The starting design is an antibody Fv that sits on a largely helical face of dihydroneopterin aldolase from Streptococcus pyogenes serotype M3.

Target: MDKIVLEGCRFYGYHGAFKEEQTLGQIFLVDLELSVDLQAASLSDQLTDTVHYGIVFDSVRQLVEGGKFILIERLAGAICEQLFNEFPPIEAIKVAIKKENPPIAGHYKAVGIELERQR

Starting design: VH: EVQLVESGGGLVKPGGSLRLSCAASGFNFELSKMHWVRQTPEKRLEWVATIGPGSGKTYFPDSVKGRFTISRDNAKNSLYLQMNSLRAEDTAVYYCARKGFSKSSGLGLVIDVWGQGTTVTVSS VL: DIVMTQTPLSLSVTPGQPASISCKSSQRLEKSYGLNRLNWYLQKPGQSPQLLIYYASNRASGVPDRFSGSGSGTDFTLKISRVEAEDVGVYYCMQNLDYPYTFGGGTKVEIK

Co-folded model of the target and the binder:
Amino acid sequence: MDKIVLEGCRFYGYHGAFKEEQTLGQIFLVDLELSVDLQAASLSDQLTDTVHYGIVFDSVRQLVEGGKFILIERLAGAICEQLFNEFPPIEAIKVAIKKENPPIAGHYKAVGIELERQR
Amino acid sequence: EVQLVESGGGLVKPGGSLRLSCAASGFNFELSKMHWVRQTPEKRLEWVATIGPGSGKTYFPDSVKGRFTISRDNAKNSLYLQMNSLRAEDTAVYYCARKGFSKSSGLGLVIDVWGQGTTVTVSS
Amino acid sequence: DIVMTQTPLSLSVTPGQPASISCKSSQRLEKSYGLNRLNWYLQKPGQSPQLLIYYASNRASGVPDRFSGSGSGTDFTLKISRVEAEDVGVYYCMQNLDYPYTFGGGTKVEIK
Repeated sequence: MDKIVLEGCRFYGYHGAFKEEQTLGQIFLVDLELSVDLQAASLSDQLTDTVHYGIVFDSVRQLVEGGKFILIERLAGAICEQLFNEFPPIEAIKVAIKKENPPIAGHYKAVGIELERQR
Repeated sequence: EVQLVESGGGLVKPGGSLRLSCAASGFNFELSKMHWVRQTPEKRLEWVATIGPGSGKTYFPDSVKGRFTISRDNAKNSLYLQMNSLRAEDTAVYYCARKGFSKSSGLGLVIDVWGQGTTVTVSS
Repeated sequence: DIVMTQTPLSLSVTPGQPASISCKSSQRLEKSYGLNRLNWYLQKPGQSPQLLIYYASNRASGVPDRFSGSGSGTDFTLKISRVEAEDVGVYYCMQNLDYPYTFGGGTKVEIK
């Protein structure tokens, strides 16, 4: 299945189970792979034959920056629900959400989750 | 069908308080940005408050900031506006509204559905 | 705050004739992807506002094609190609570029 990819999206948000996360916020890294049949767009050169990744980016930004969820798993689920509803041609979504600086002692580049959903 | 039904309006004296409610149905309320917009007796429309998805961030214009609070109960599909220290200029019809999106393009529609409104009168 | 100025304040139109409403903003409403954050609403007598046009030129679901929006930057226009009796009411433009979201003062459209 063809894919549309958004990598390295950075948003400031207030998601998390800890009070510090909910009040101070942090950067959330979001990666998306959207399964979409791109054959028509690849032949026609028409924007109406594809899913506009700029509009996808704005949709995700509003959820991550404006929403507040305890679990990043719930945030990932919400992203999938919203994108499936807003963009009928999307057949599957792979989403990764990571925190670079959660209040967890240790040495790591990031901690997070990755989940996949089918329509 | 999407429905938004406001309640809680009434007559209140200056300095008083009032709590408005909005019952939502027909859409995924938890994931929707929600708004309050008011219409003055002069028929001007003024945005009053916004709350984001989940337990969401809140936003207010300076005219009501510190006096009004917006909240939501996602389990009950209900939106609330707590109005304190009311003034005569707060007299208006208060509308509950939601952010929607275009199914054909995915574009966000800042406000696509409005409720019927509830009247608040602040008068001595 | 972004100031939205509508003209005219009222408009009396013979049925079947065109109508045009202007909305001017105090700053540019264009942001990402050339999309102008300008919306048009109609409030019919006794009703709440309803969305007509979003992103300056896109018709909302169920809105007849006699309604069209145009313009960019700071100058926007709503046109009704042939006014019908059901089109009477107050038309508002609204910007959602930045908080606070702000509305124009309204344009009353009547049939004469």

All structures and binding outcomes here are computed, not measured. Binder residues carry H: (heavy) or L: (light), target residues have no prefix, and numbering is sequential along each chain.

In CDR-H1, H:Asn28 hydrogen-bonds to Glu81 and H:Glu30 forms a salt bridge with Arg74. CDR-H2 pairs its backbone with Gly66 and Lys68, CDR-H3 rests on Ile55, Asn85 and Glu86, and L:Tyr33 lies against His52 and Gly54. Each mutant is made from, and compared with, the best design so far, the incumbent.

Q: True or false: asparagine in place of both H:Lys57 and H:Phe101 boosts predicted affinity.

A: False; it goes down. H:Asn57 keeps the contacts with Tyr14 and Gly66 and adds a hydrogen bond to the Glu65 backbone. H:Asn101 only grazes Asn85, where the ring covered Asn85 and Glu86, and H:Leu107 leaves Ile55. Neither mutation can be blamed alone.

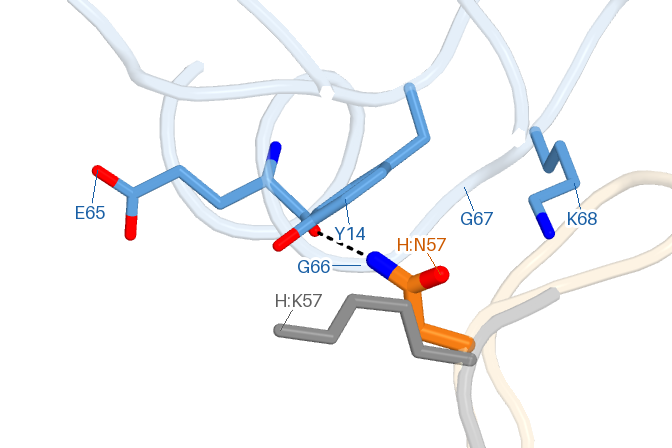
Asparagine in place of H:Lys57 near Tyr14, Glu65 and Gly66, with the old side chain gray, the new orange and target residues blue. Throughout, dashed lines are the polar contacts of just the one model drawn; the text follows the consensus of the predictions, so the two can differ.

Q: Is phenylalanine in place of both H:Lys33 and L:Tyr33 predicted to improve on the incumbent?

A: Yes, an improvement, and both are kept. H:Phe33 packs against Gln62 and Gly66, where lysine merely brushed Gln62. L:Phe33 trades His52 for Tyr53 while keeping Gly54, and the H:Gly108 backbone gains a hydrogen bond to Glu86. Broader packing probably helps.

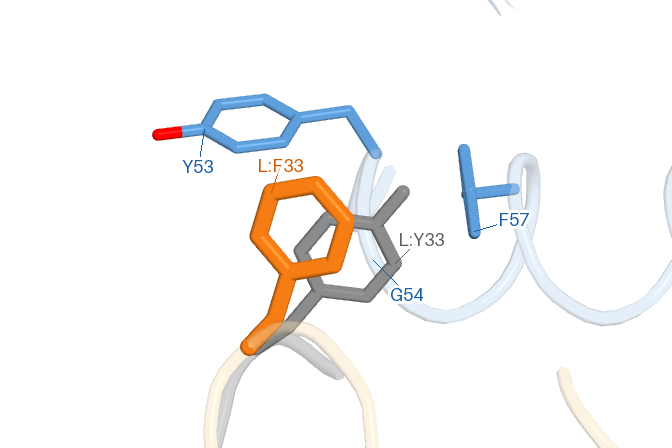
Phenylalanine in place of L:Tyr33 near Tyr53, Gly54 and Phe57, with the old binder overlaid on the new pose.

Q: Is tyrosine in place of both H:Gly100 and L:Leu35 deleterious to modelled binding?

A: No, it is neutral, and the incumbent stays. L:Tyr35 retains Ile55 and hydrogen-bonds to His52, while H:Tyr100 just reaches Asn85. H:Phe101 loses its packing on Asn85, perhaps offsetting the gains.

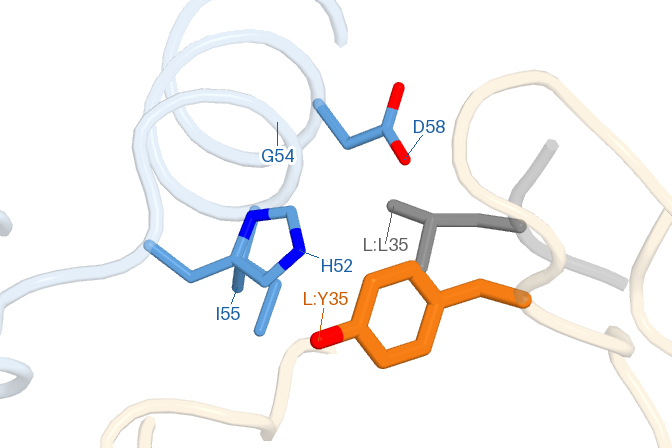
Tyrosine in place of L:Leu35 near His52 and Ile55.

Q: Estimate whether threonine in place of H:Leu109, with isoleucine in place of L:Leu35, improves, impairs or maintains binding.

A: Predicted binding is maintained, and neither is kept. L:Ile35 covers Ile55 as leucine did. H:Thr109 exchanges packing on Asp58, Ser59 and Gln62 for glancing contacts, while H:Ser105 meets Pro89, possibly compensating.

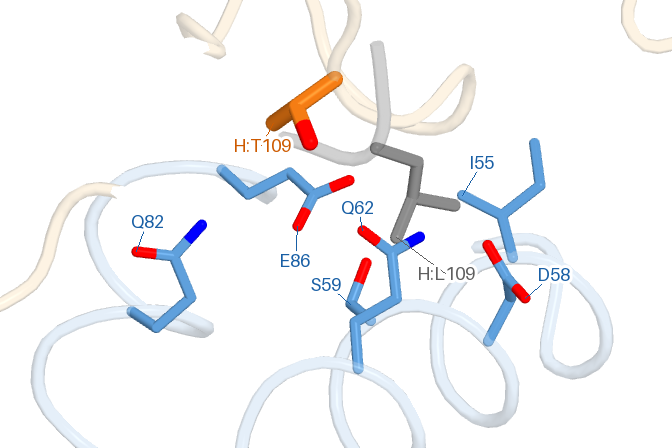
Threonine in place of H:Leu109 near Asp58, Ser59 and Gln62.

Q: With isoleucine in place of H:Leu31 and proline in place of H:Phe33, would the binder hold on more firmly?

A: Yes, slightly more firmly in the prediction, and this becomes the incumbent. H:Ile31 keeps Ala78 and Glu81 and swaps Phe69 for Gln82; H:Pro33 keeps Gln62 but loses Gly66. H:Lys99 trades its hydrogen bond to Gln62 for a salt bridge with Glu86, which may supply the gain.

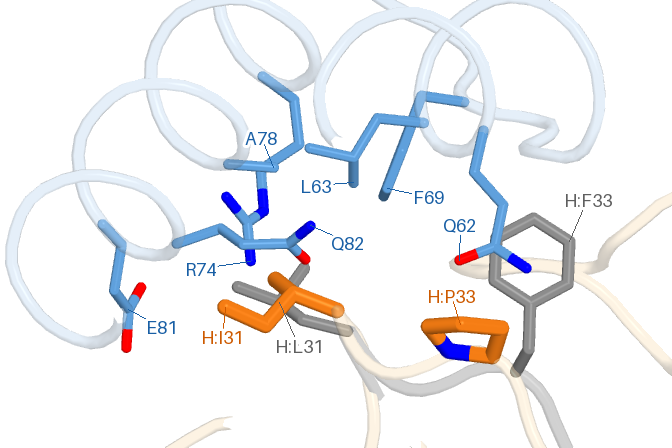
Isoleucine in place of H:Leu31 and proline in place of H:Phe33 near Gln62, Ala78, Glu81 and Gln82.

Q: Does glutamine in place of H:Pro53, with tryptophan in place of L:Lys31, give better predicted affinity?

A: No, far poorer, with no reliable pose. H:Pro53 had nestled against Leu63, Gly67 and Phe69 and bonded to the Lys68 backbone, while L:Lys31 sat near the like-charged Arg61. Losing proline's rigidity or adding tryptophan's bulk could be responsible.

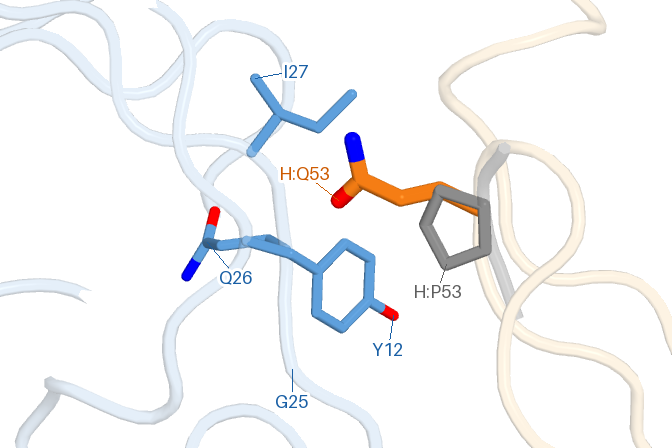
Glutamine in place of H:Pro53 near Tyr12 and Gln26, with the old binder overlaid on the new pose.

Q: True or false: histidine in place of H:Gly52, with asparagine in place of H:Ser104, boosts predicted affinity.

A: False; it falls sharply. H:His52 presses on Gly66, which glycine only skimmed, while H:Ile31 loses Gln82 and H:Pro33 loses Gln62. Position H:104 has no stable contact either way, so crowding by histidine seems the likelier cause.

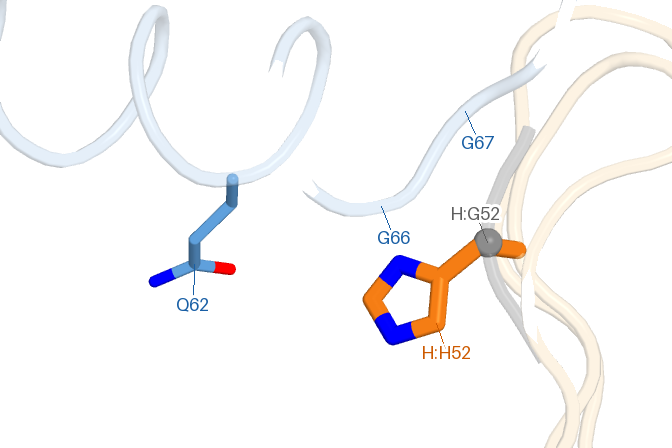
Histidine in place of H:Gly52 near Gln62, Gly66 and Gly67.

Q: Is aspartate in place of H:Ser55, with valine in place of H:Phe101, predicted to be an improvement?

A: No, roughly equal, so the incumbent stands. H:Asp55 preserves the backbone bond to Lys68, which does not use the side chain. The smaller H:Val101 largely lets go of Asn85, while H:Ser105 picks up Glu86 and Pro88.

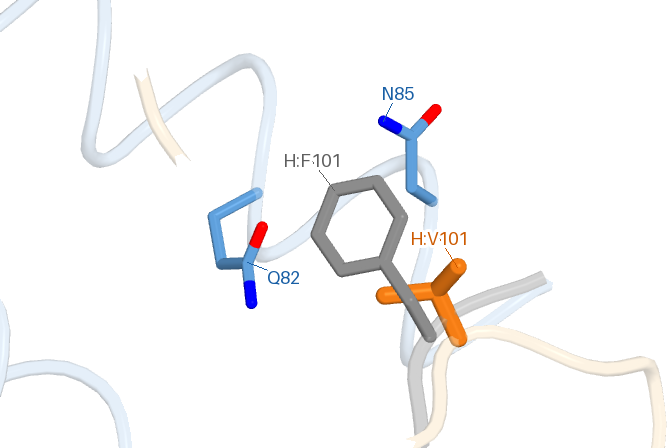
Valine in place of H:Phe101 near Gln82 and Asn85.

Q: Is glutamine in place of H:Gly56, with serine in place of L:Phe33, deleterious to modelled binding?

A: Yes, severely, and the binder's placement becomes uncertain. Serine probably cannot replace a ring spanning Tyr53, Gly54 and Phe57, and glutamine may crowd the stretch from Gly66 to Lys68 that glycine brushed.

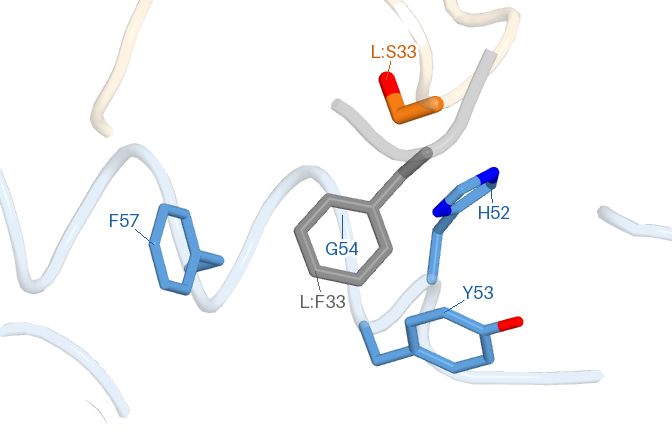
Serine in place of L:Phe33 near Tyr53, Gly54 and Phe57.

Q: Estimate how leucine in place of H:Gly54, with aspartate in place of H:Ser55, affects binding.

A: It impairs predicted binding. H:Leu54 gains packing on Phe69, but H:Asp55 and H:Pro53 both lose their backbone bonds to Lys68. Aspartate preserved its bond earlier, so leucine probably distorts the loop.

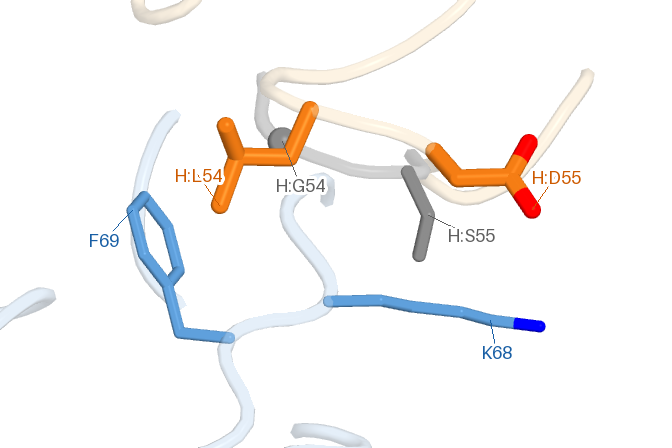
Leucine in place of H:Gly54 and aspartate in place of H:Ser55 near Lys68 and Phe69.

Q: With serine in place of H:Gly52 and isoleucine in place of L:Phe33, would the binder hold on more firmly?

A: No, far less firmly in the prediction, and no dependable pose emerges. Even serine may be too large beside Gly66 and Gly67, and branched isoleucine may fit poorly where the flat ring lay.

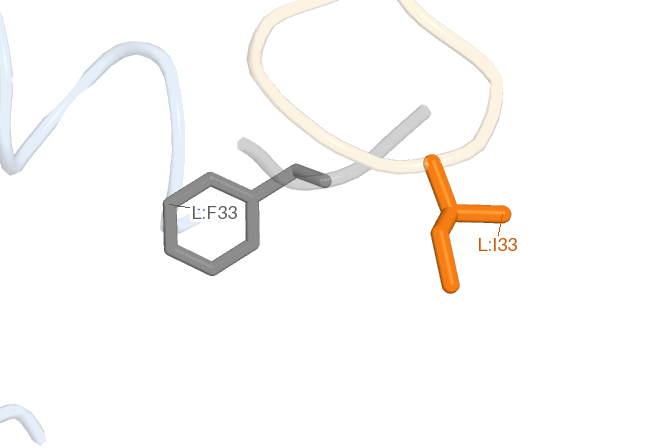
Isoleucine in place of L:Phe33, with the old binder overlaid on the new pose and no target residue close enough to draw.

Q: Does glutamine in place of H:Phe101, with isoleucine in place of L:Phe33, give better predicted affinity?

A: No, poorer. L:Ile33 loses hold of Tyr53, Gly54 and Phe57, H:Gln101 only grazes Gln82 and Asn85, and the salt bridge from H:Lys99 to Glu86 breaks. This again suggests that L:33 needs a ring.

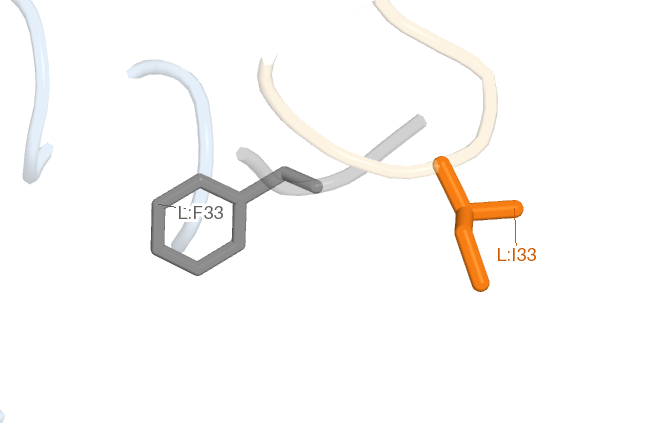
Isoleucine in place of L:Phe33, with the old binder overlaid on the new pose and no target residue within drawing range.

Q: True or false: tyrosine in place of H:Phe101, with glutamate in place of L:Lys31, boosts predicted affinity.

A: False; it drops. H:Tyr101 adds hydrogen bonds to Glu81 and Asn85, but H:Lys99 loses its salt bridge. L:Glu31 lies near Asp58, whereas lysine lay near Arg61, so reversing the charge seems to exchange one repulsion for another.

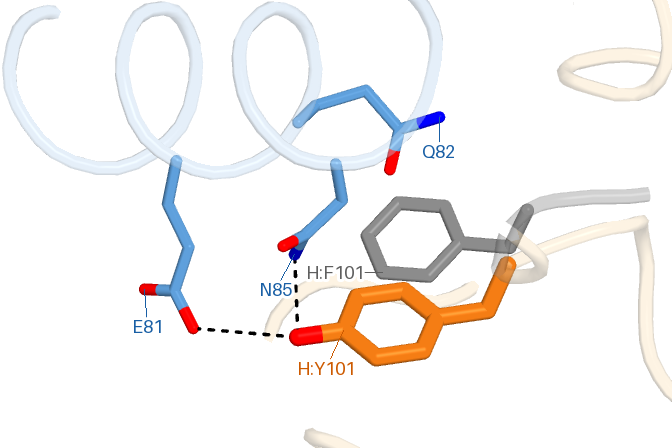
Tyrosine in place of H:Phe101 near Glu81, Gln82 and Asn85.

Q: Is asparagine in place of H:Phe101, with threonine in place of H:Leu109, predicted to improve on the incumbent?

A: Yes, slightly, and both are kept. H:Thr109 packs against Asp58 and Gln62 as leucine did, while H:Asn101 loosens the contact with Asn85. L:Lys31 no longer sits close to Arg61, which may help. The mutated residues' own contacts do not explain the gain.

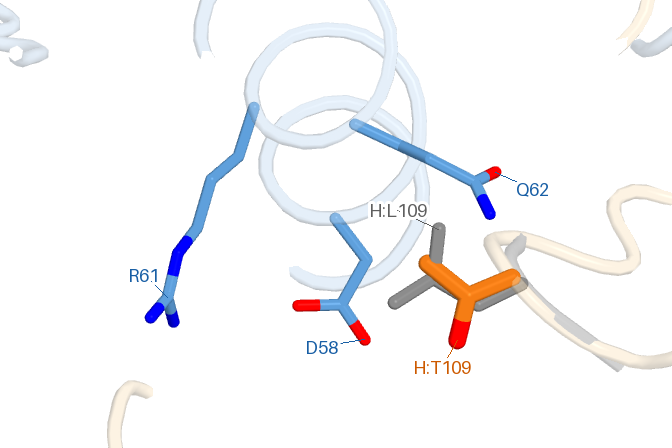
Threonine in place of H:Leu109 near Asp58, Arg61 and Gln62.

Q: Is aspartate in place of both H:Glu30 and H:Gly108 deleterious to modelled binding?

A: Yes, strongly, leaving no trustworthy pose. The shorter H:Asp30 may not reach Arg74, and H:Asp108 would put a negative charge beside Glu86, to which the glycine backbone had bonded.

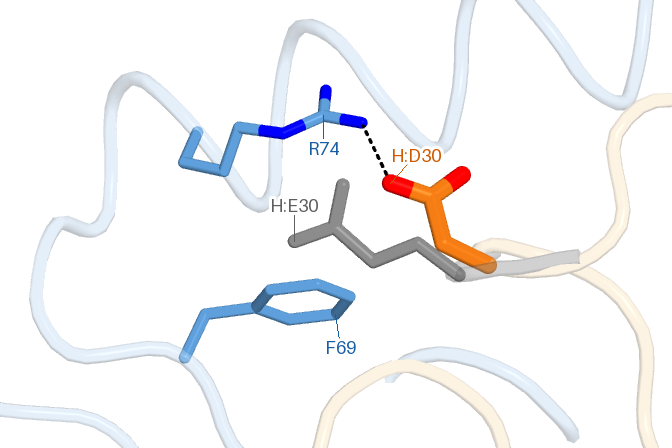
Aspartate in place of H:Glu30 near Phe69 and Arg74.

Q: Estimate how tyrosine in place of H:Ser32, with asparagine in place of H:Lys57, affects binding.

A: It greatly impairs predicted binding, and the pose is unresolved. H:Ser32 had no stable target contact, so tyrosine may disturb the loop itself. H:Lys57 lay against Tyr14 and Gly66; both mutants with asparagine there fare worse, though neither isolates it.

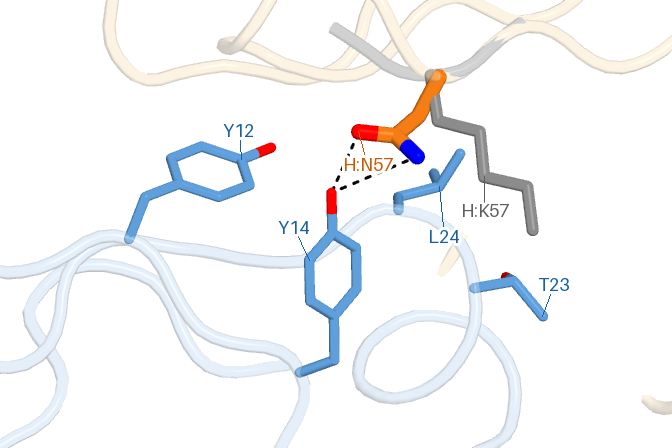
Asparagine in place of H:Lys57 near Tyr12 and Tyr14, with the old binder overlaid on the new pose.

Q: With tyrosine in place of H:Lys99 and serine in place of H:Leu107, would the binder hold on more firmly?

A: No, far less firmly in the prediction, without a convincing pose. H:Lys99 had engaged Ser59, Gln82 and Glu86, and uncharged tyrosine cannot reproduce its salt bridge. H:Leu107 bonded to Glu86 through its backbone, so losing lysine is the likelier cause.

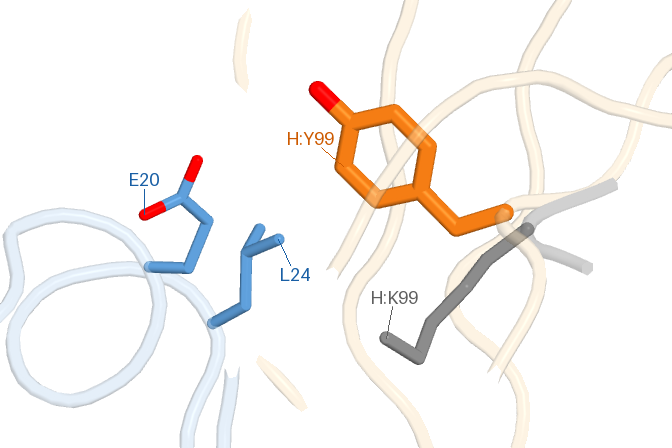
Tyrosine in place of H:Lys99 near Glu20 and Leu24, with the old binder overlaid on the new pose.

The best design overall differs from the start by H:Ile31, H:Pro33, H:Asn101, H:Thr109 and L:Phe33. It is predicted to bind far better, through a confidently modelled interface.

Final design: VH: EVQLVESGGGLVKPGGSLRLSCAASGFNFEISPMHWVRQTPEKRLEWVATIGPGSGKTYFPDSVKGRFTISRDNAKNSLYLQMNSLRAEDTAVYYCARKGNSKSSGLGTVIDVWGQGTTVTVSS VL: DIVMTQTPLSLSVTPGQPASISCKSSQRLEKSFGLNRLNWYLQKPGQSPQLLIYYASNRASGVPDRFSGSGSGTDFTLKISRVEAEDVGVYYCMQNLDYPYTFGGGTKVEIK

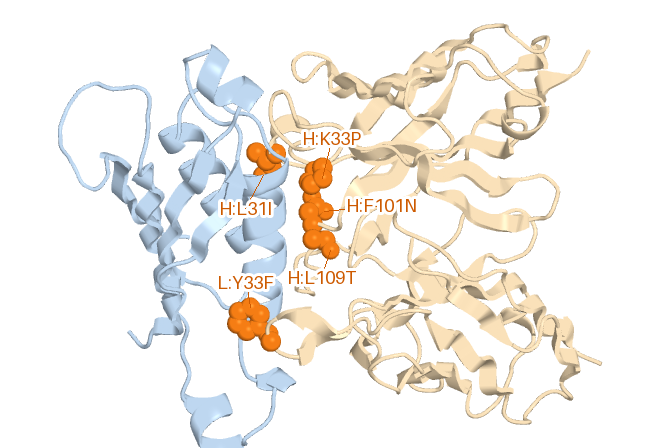
The final complex, with the target pale blue, the binder pale orange and side chains that differ from the start as orange spheres.

Because the mutations come in pairs, preferences at single positions are inferences. The predictions favor complementary charges: glutamate at H:30 for Arg74, lysine at H:99 for Glu86 and arginine at L:37 for Asp58. Hydrogen bonds support these, from H:Asn28 to Glu81, L:Tyr55 to Asp58, and the backbones of H:Leu107 and H:Gly108 to Glu86.

For packing, they favor phenylalanine at L:33 against Tyr53, Gly54 and Phe57, aliphatic side chains at H:31 and L:35, proline at H:33 and H:53, and lysine at H:57 along Tyr14. Compact polar residues suffice at H:101 and H:109.

They argue against replacing the glycines at H:52, H:54 and H:56, where CDR-H2 runs close to the target's backbone, and against removing the L:33 ring, breaking the salt bridges or placing acids beside Asp58 or Glu86.